# Reading a Nanobody Interface on a Cytochrome c, One Substitution at a Time

The target was a cytochrome c from Flavobacteriales, a member of a family of heme-carrying electron-transfer proteins. The binder was a nanobody, numbered sequentially along the chain shown.

Target sequence: MKFISIAFFLISCQNSDLSTTKKFIPNMYEESEMALFMRCIYEENSKMKKGIITGTPPNRFPSYFLNIFNSKLTNDKPYSENLITYSKVYIDNVRTLFDTVSPISLKTRYNNSINTCIACHTSECAGPIPSIKKLLIK

Starting binder sequence: QVQLQESGGGLVQPGGSLRLSCAASGDVSDISFIGWYRQSPGKQRELVATILLIPPLKHVYSVKGRFTISRENAKNAWYLQMNSLKPEDTGVYYCHALSSDGTQSWGQGTQVTVSS

The two are predicted to dock like this:
Amino acid sequence: MKFISIAFFLISCQNSDLSTTKKFIPNMYEESEMALFMRCIYEENSKMKKGIITGTPPNRFPSYFLNIFNSKLTNDKPYSENLITYSKVYIDNVRTLFDTVSPISLKTRYNNSINTCIACHTSECAGPIPSIKKLLIK
Amino acid sequence: QVQLQESGGGLVQPGGSLRLSCAASGDVSDISFIGWYRQSPGKQRELVATILLIPPLKHVYSVKGRFTISRENAKNAWYLQMNSLKPEDTGVYYCHALSSDGTQSWGQGTQVTVSS
Repeated sequence: MKFISIAFFLISCQNSDLSTTKKFIPNMYEESEMALFMRCIYEENSKMKKGIITGTPPNRFPSYFLNIFNSKLTNDKPYSENLITYSKVYIDNVRTLFDTVSPISLKTRYNNSINTCIACHTSECAGPIPSIKKLLIK
Repeated sequence: QVQLQESGGGLVQPGGSLRLSCAASGDVSDISFIGWYRQSPGKQRELVATILLIPPLKHVYSVKGRFTISRENAKNAWYLQMNSLKPEDTGVYYCHALSSDGTQSWGQGTQVTVSS
């Protein structure tokens, strides 16, 4: 949706338009599907953090998170073994957030999922790590 | 914070085995992940295996089926068992710890050389 795409960086994270405009003046670089996806899950995790702190935690697994396994990287690069492995760890951790009988606090389980992001970014793209750390609950 | 020291590297024949050890000290109760990474000359550091230390997940995640990460009970030490070694496994192996507050710690690395 191109007009929702004027607020593109604020777009719905359900079905992002993965067709990016090629290199015209205001957008001289092409963001990958994975980069757009990462911004979407950052926003969702920010909402989860807020909900956990205020006592209204999310109650459903956000199924679009599974797009971590099929979002295209910059220049359509193949997934590294690091990315595949930590993506599995991440999804496993996120599913535990919706376990209503866990003896482990929701804060701890949430922070484990965020630390999975940091672990993966250690080898893939370290630049976002300072921003990812802001998602941790102190 | 957390300090890590690797040991157990060395020269080994193809098809052989090595067991690397990572000893942790300092604020070890805060560790969420222990991971083993390797770096071959001219290449980026890559994950070999990781273990999530904080329940509810009790998963070992290994990139290669020949490599197994485990924890020594009652100690702050972790092992990487490497079997059926190949020349492509040559590199510096690093232990990595990720603490619950997002702080990372790296060991100095141990050299593994698999001669063909």

No measurement of binding stood behind anything below: the structures and the outcomes alike were computed predictions.

## The site

The nanobody sat mainly against helical parts of the target. Two of its features framed the problem.

The first was an apolar patch broken up by polar groups. Binder Phe33 (CDR1) packed on target Val89, Asn115 and Thr116, and Leu98 (CDR3) packed on Asn115, Ile118 and Ala119. The backbones of Ser99 and Ser100 (CDR3) hydrogen-bonded to Asn115, while Gln104 packed on Ile118 and Thr122 and hydrogen-bonded to Thr122. In CDR2, Ile54 packed on Asn112, and Pro56 and Leu57 lay near Thr96.

The second was an acidic edge. Binder Lys64 formed a salt bridge with target Glu81, and Tyr61 hydrogen-bonded to Asp92. Binder Glu46, however, lay close to Glu81, a pairing of like charges.

Each candidate below was compared with the baseline, the best design up to that point.

## Candidate 1: F33W and G102S

F33W enlarged the CDR1 aromatic that packed on Val89, Asn115 and Thr116. G102S gave a small polar side chain to a CDR3 glycine that lightly touched Asn115, Ile118, Lys133 and Leu136.

Binding of the target by this binder after the two substitutions was predicted to have deteriorated, and the baseline stood. Trp33 reached Tyr86 and Ala119 but gave up Asn115, and Ser102 packed on Lys133. Tyr61 lost its contacts with Val89 and Asp92. The larger ring may have disturbed its surroundings, though the two changes were not separated.

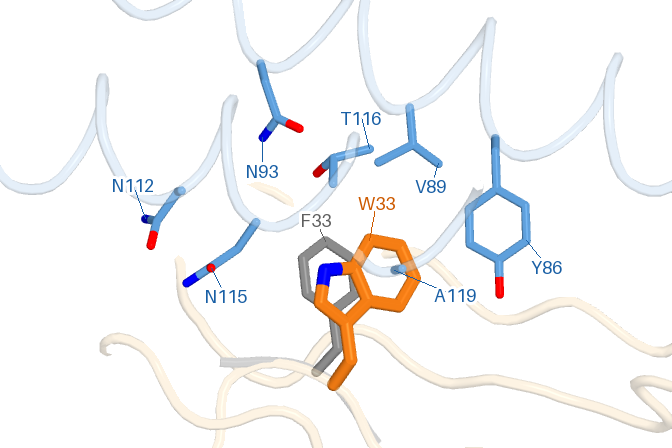
The F33W substitution, old side chain gray and new one orange, with target residues including Val89, Asn115, Thr116 and Ala119 in blue. Only one of the repeated predictions is pictured each time, with dashes for its possible hydrogen bonds; the discussion ignores those that don't recur across predictions.

## Candidate 2: L52H and G102Y

Leu52 (CDR2) made slight contact with target Asn93 and Asn112. L52H replaced it with a more polar ring, while G102Y put a large aromatic at the CDR3 glycine.

In the event of L52H and G102Y, affinity for the target would probably decrease, and by a wide margin. The baseline was kept. The model gave no reliable placement, so there were no new contacts to interpret. Bulk at 102 was one plausible problem, and lost apolar character at 52 another.

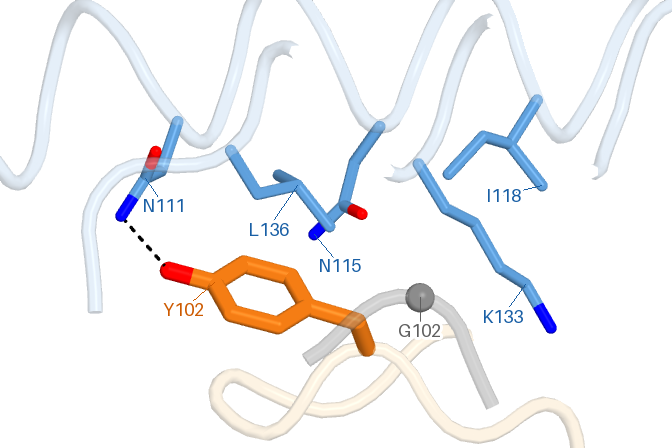
The G102Y substitution beside target Asn111, Asn115, Ile118, Lys133 and Leu136.

## Candidate 3: L57I, S100Y and D101P

L57I reshaped an apolar side chain that packed on Thr96. S100Y placed a large aromatic where the serine backbone hydrogen-bonded to Asn115. D101P replaced an acidic residue, lightly touching Leu136, with a rigid proline.

Introducing the three substitutions was predicted to lower binding to the target sharply, leaving the baseline unchanged. No trustworthy interface emerged. Proline restricts the backbone, which may have hurt a loop that relied on backbone hydrogen bonds, but any of the three could have contributed.

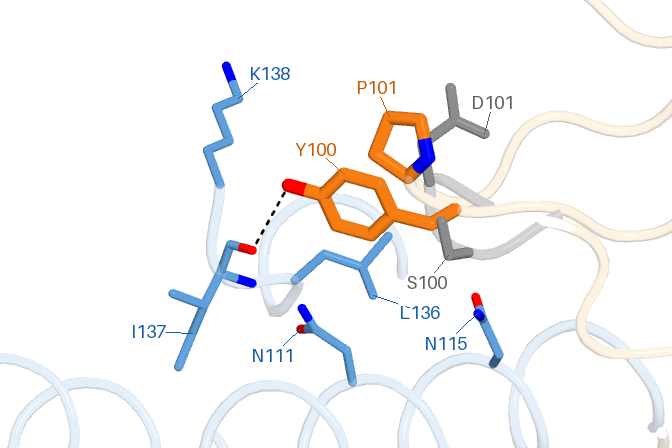
The S100Y and D101P substitutions near target Asn111, Asn115, Leu136, Ile137 and Lys138.

## Candidate 4: T50Y and G102K

Thr50 (CDR2) lay lightly against target Tyr86, and T50Y made it a large aromatic. G102K introduced a long, positively charged side chain in CDR3.

Following T50Y and G102K, this binder was expected to bind the target more weakly, so the baseline remained. The nanobody had also shifted to a different pose. There, Tyr50 packed on Val89 and hydrogen-bonded to Asn93, and Lys102 formed a salt bridge with Glu124. Opposite charges attract, but these gains apparently did not repay the loss of the original arrangement.

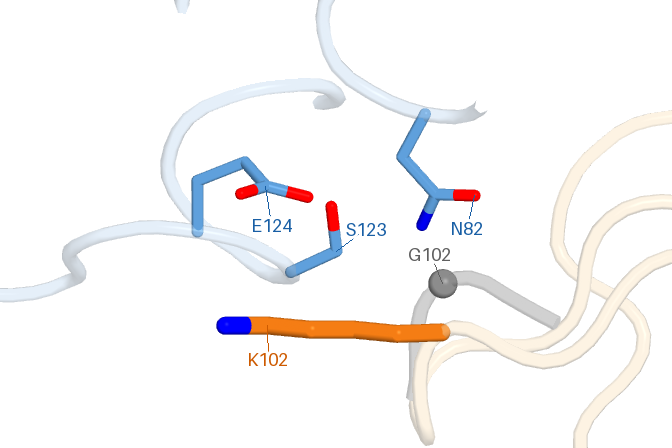
The G102K substitution near target Asn82, Ser123 and Glu124, with the old binder laid onto the new pose.

## Candidate 5: P55M and G102Q

Pro55 (CDR2) grazed target Ile104. P55M exchanged its compact ring for a long, flexible side chain, and G102Q put a polar amide at the CDR3 glycine.

Binding of the target by this binder after P55M and G102Q was predicted to have deteriorated badly. The baseline was retained. The model could not place the complex dependably. Added flexibility at 55 and added size at 102 were both possible causes, and nothing separated them.

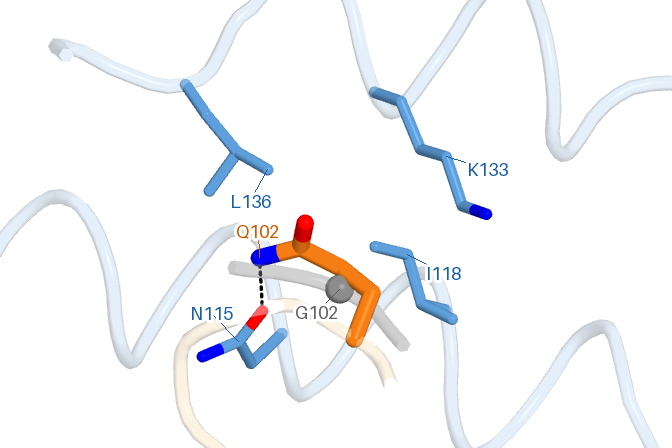
The G102Q substitution near target Asn115, Ile118, Lys133 and Leu136.

## Candidate 6: S32K and P56D

Ser32 (CDR1) lightly touched target Asn112 and Asn115, and S32K gave it a long positive side chain. Pro56 (CDR2) packed on Thr96 and Arg109, and P56D gave it a negative one.

In the event of S32K and P56D, affinity for the target would probably fall steeply; the baseline carried on. On charge alone, an aspartate near Arg109 might have looked attractive, but no dependable pose showed such a pairing. Lys32, for its part, faced neutral asparagines that offered no opposite charge.

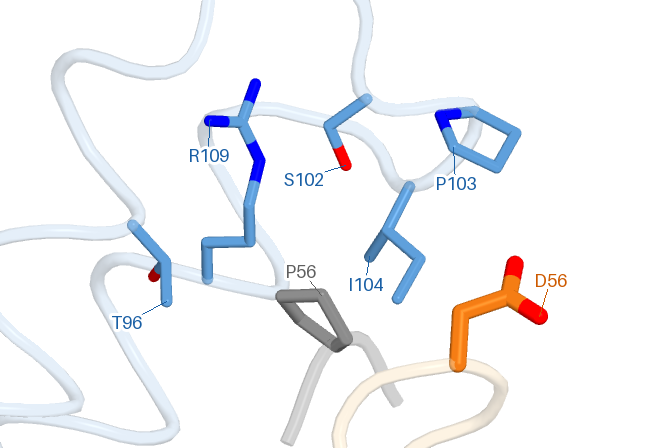
The P56D substitution near target Thr96, Ser102, Pro103, Ile104 and Arg109.

## Candidate 7: F33L and L98Q

F33L removed the aromatic ring that packed on Val89, Asn115 and Thr116. L98Q put a polar amide where leucine packed on Asn115, Ile118 and Ala119.

Introducing F33L and L98Q was predicted to lower binding to the target, and the baseline held. Leu33 kept only a light touch on Ala119. Gln98 hydrogen-bonded through its side chain to the backbones of Asn115 and Ala119 and still packed on Asn115 and Ile118. The new polar contacts probably did not make up for the apolar surface lost across the pair.

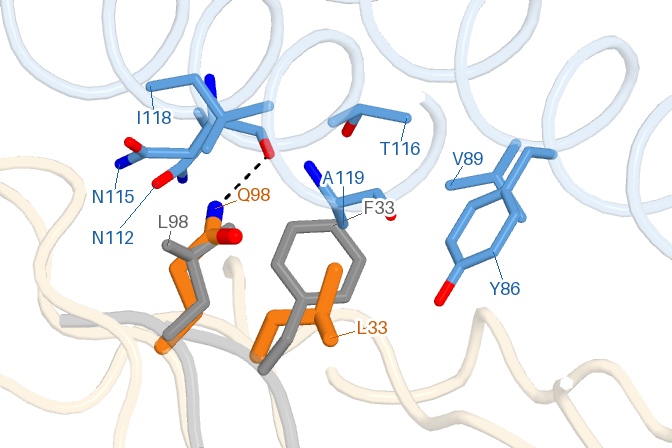
The L98Q and F33L substitutions among target residues including Val89, Asn115, Thr116, Ile118 and Ala119.

## Candidate 8: S100N and Q104V

S100N enlarged a polar residue whose backbone hydrogen-bonded to Asn115. Q104V replaced the glutamine that packed on Ile118 and Thr122 and hydrogen-bonded to Thr122.

Following S100N and Q104V, this binder was predicted to bind the target more weakly, and the baseline did not move. Asn100 kept its backbone hydrogen bond, but the one from Ser99 disappeared. Val104 touched Ile118 and Thr122 only lightly, and valine's side chain cannot hydrogen-bond to Thr122. Lost polar contacts were the likeliest reason.

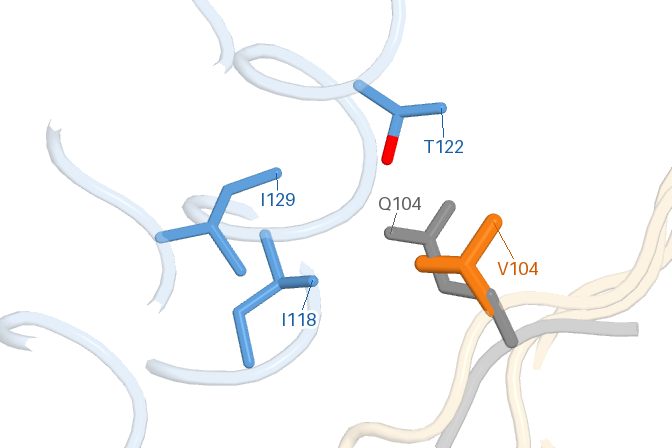
The Q104V substitution near target Ile118, Thr122 and Ile129.

## Candidate 9: S32P, S100G and G102Y

S32P put a rigid residue beside Asn112 and Asn115. S100G removed the side chain at a position whose backbone bonded to Asn115, and G102Y again placed a large aromatic at 102.

Binding of the target by this binder after these three substitutions was predicted to have deteriorated greatly. The baseline was unchanged. No pose could be trusted. The set altered both loop flexibility and bulk, so the result could not be assigned to one position.

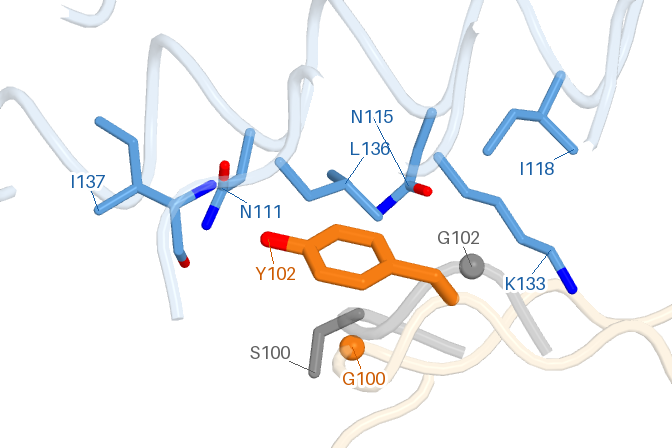
The G102Y and S100G substitutions near target residues including Asn111, Asn115, Ile118 and Leu136, laid onto the earlier design's pose.

## Candidate 10: P56G and Q104D

P56G removed the ring that packed on Thr96 and Arg109. Q104D shortened the side chain that packed on Ile118 and Thr122 and hydrogen-bonded to Thr122, and made it negative.

In the event of P56G and Q104D, affinity for the target would probably increase, and this candidate became the new baseline. Yet Gly56 had no steady target contact, and Asp104 only brushed Thr122. The visible contacts had shrunk, so they did not explain the gain, nor could it be credited to either substitution.

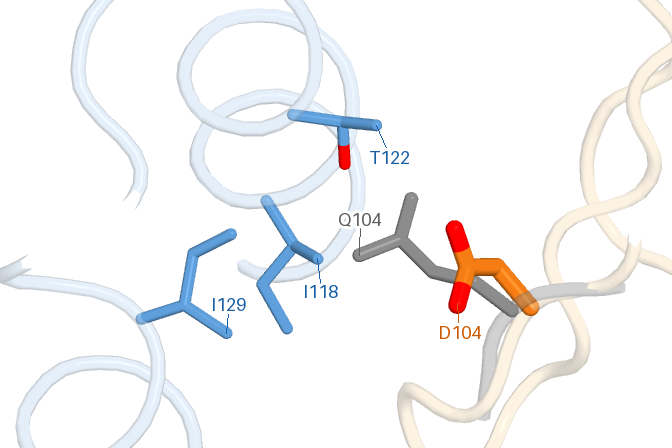
The Q104D substitution near target Ile118, Thr122 and Ile129.

## Candidate 11: D30S, I54R and S100Q

D30S neutralized a CDR1 residue with no steady target contact. I54R put a positive charge where isoleucine packed on Asn112. S100Q lengthened the residue whose backbone hydrogen-bonded to Asn115.

Introducing the three substitutions was predicted to lower binding to the target by a large amount, so the baseline from P56G and Q104D stayed. Arg54 only skimmed Asn112, although Gln100 and Ser32 both hydrogen-bonded to that residue. Replacing an apolar side chain with a charged one at 54 may have cost more than the new hydrogen bonds returned.

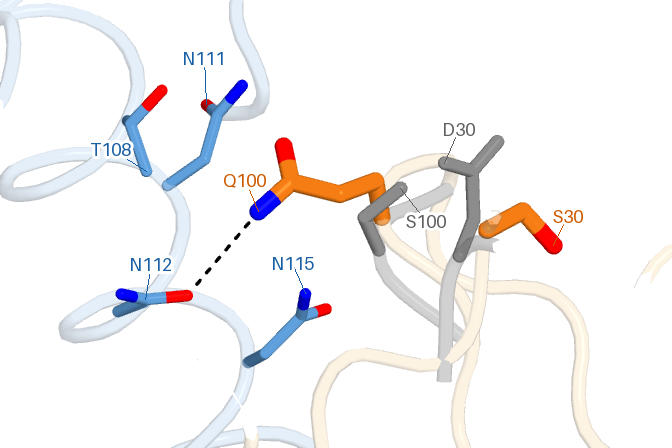
The S100Q and D30S substitutions near target Thr108, Asn111, Asn112 and Asn115.

## Candidate 12: P55W, S99N and S100H

P55W put a bulky aromatic at a proline lying lightly near Ile104. S99N enlarged a serine that now touched Asn115 only slightly, and S100H replaced the serine whose backbone hydrogen-bonded to Asn115.

Following these substitutions, this binder was expected to bind the target far more weakly, and the baseline remained in place. The model did not settle on a credible interface. Three larger side chains arriving together may have crowded the loops, but their effects could not be told apart.

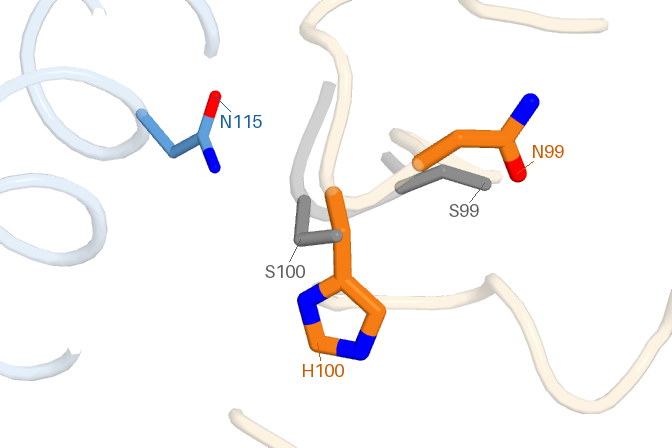
The S100H and S99N substitutions near target Asn115.

## Candidate 13: S99D and S100N

S99D added a negative charge beside Asn115. S100N enlarged its neighbor, whose backbone hydrogen-bonded to the same target residue.

Binding of the target by this binder after S99D and S100N was predicted to have deteriorated, and the baseline was kept. The backbone hydrogen bond passed from residue 100 to Asp99, while Asn100 lightly touched Asn115 and Leu136. Ser32 also gained a hydrogen bond to Asn115, and Ile54 packed on Thr108. These contacts did not account for the loss; an unpaired charge at 99 was one possibility.

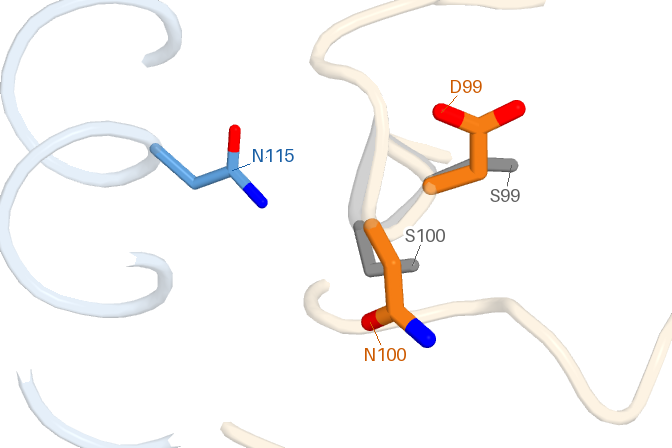
The S100N and S99D substitutions near target Asn115.

## Candidate 14: S32N and S99L

S32N exchanged a small polar residue, in light contact with Asn112 and Asn115, for an amide. S99L put an apolar side chain at the serine near Asn115.

In the event of S32N and S99L, affinity for the target would probably increase, and this became the baseline. Asn32 hydrogen-bonded to both Asn112 and Asn115, the backbone of Leu99 hydrogen-bonded to Asn115, and Ile54 packed on Thr108. An amide facing two asparagines was a good polar match, although S99L may have shared in the gain.

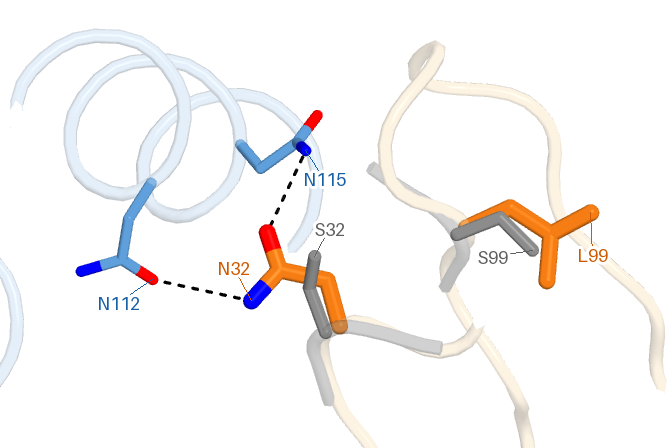
The S32N and S99L substitutions near target Asn112 and Asn115.

## Candidate 15: I54L, K58D and S100W

I54L reshaped an apolar side chain packed on Ile104, Thr108 and Asn112. K58D reversed the charge of a CDR2 lysine in a salt bridge with Asp92. S100W put a large aromatic where the serine backbone hydrogen-bonded to Asn115.

Introducing the three was predicted to raise binding to the target, and the baseline moved to this candidate. Trp100 packed on Thr108, Asn111 and Asn112, Leu54 kept Ile104 and Asn112, and Phe33 shifted from Val89 to Ala119. Asp58 had no steady contact. The tryptophan's broad surface plausibly offset the lost salt bridge, but no candidate tested it alone.

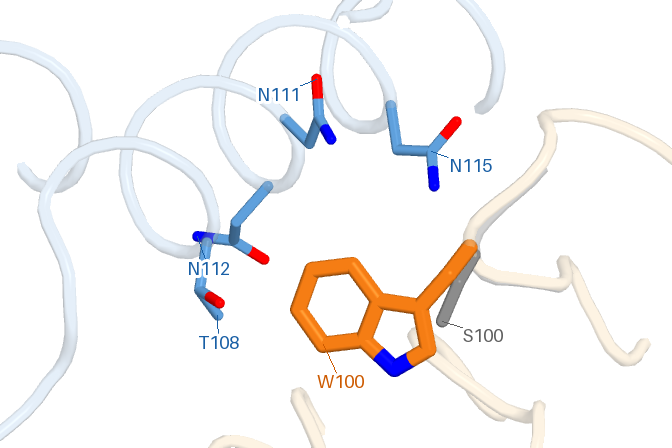
The S100W substitution near target Thr108, Asn111, Asn112 and Asn115.

## Candidate 16: F33L and P55I

F33L removed the ring that now packed on Asn115, Thr116 and Ala119. P55I replaced the proline that now packed on Thr108.

Following F33L and P55I, this binder was predicted to bind the target far more weakly, so the baseline stood. Leu33 made only slight contact with Tyr86, Asn115 and Ala119, and Ile55 merely grazed Ile104. Lys64 also lost its salt bridge with Glu81. Loss of aromatic surface at 33 probably contributed, alongside the change at 55.

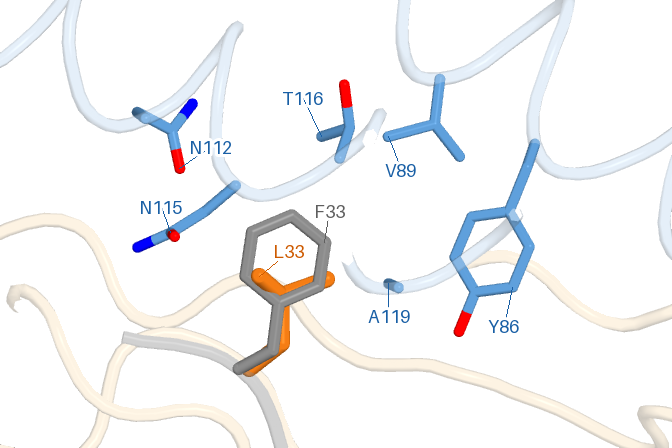
The F33L substitution near target residues including Tyr86, Asn115, Thr116 and Ala119.

## The final design

The best design was therefore the one carrying S32N, I54L, P56G, K58D, S99L, S100W and Q104D. Its predicted binding was far stronger than that of the starting nanobody.

Final binder sequence: QVQLQESGGGLVQPGGSLRLSCAASGDVSDINFIGWYRQSPGKQRELVATILLLPGLDHVYSVKGRFTISRENAKNAWYLQMNSLKPEDTGVYYCHALLWDGTDSWGQGTQVTVSS

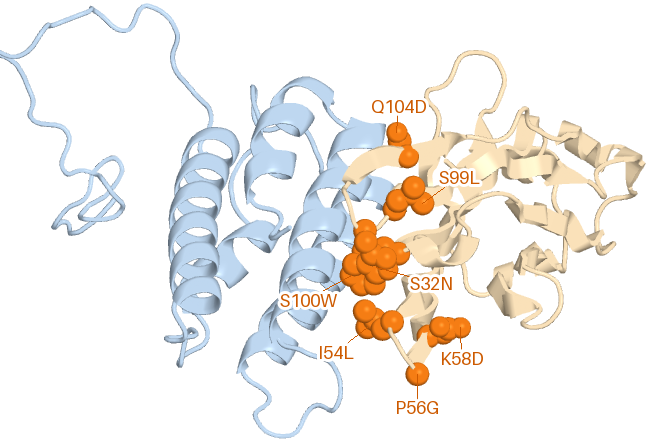
The whole final complex, with the target pale blue, the binder pale orange and the side chains that differ from the start shown as orange spheres.

## What this target wants from a binder

The predictions favored an apolar core with well-placed polar contacts. Position 33 suited phenylalanine: tryptophan and leucine both fared worse, always with a partner substitution. Leucine at 98 packed on Asn115, Ile118 and Ala119, and its one polar replacement came in a weaker candidate. At 54, an apolar side chain was favored over arginine.

Around Asn112 and Asn115, asparagine at 32 and leucine at 99 arrived together in a stronger candidate. At 100, tryptophan appeared in a gain, but tyrosine and histidine appeared in large losses, so aromaticity alone was no guarantee.

At the acidic edge, Lys64 opposite Glu81 was worth keeping. Losing the Lys58 salt bridge was tolerated in one combination, which did not show that aspartate was better there.

The predictions advised caution with any side chain at Gly102 and with replacing Pro55, since every candidate that did either fell behind, though never with that change alone. Finally, P56G with Q104D showed that fewer visible contacts need not mean weaker predicted binding.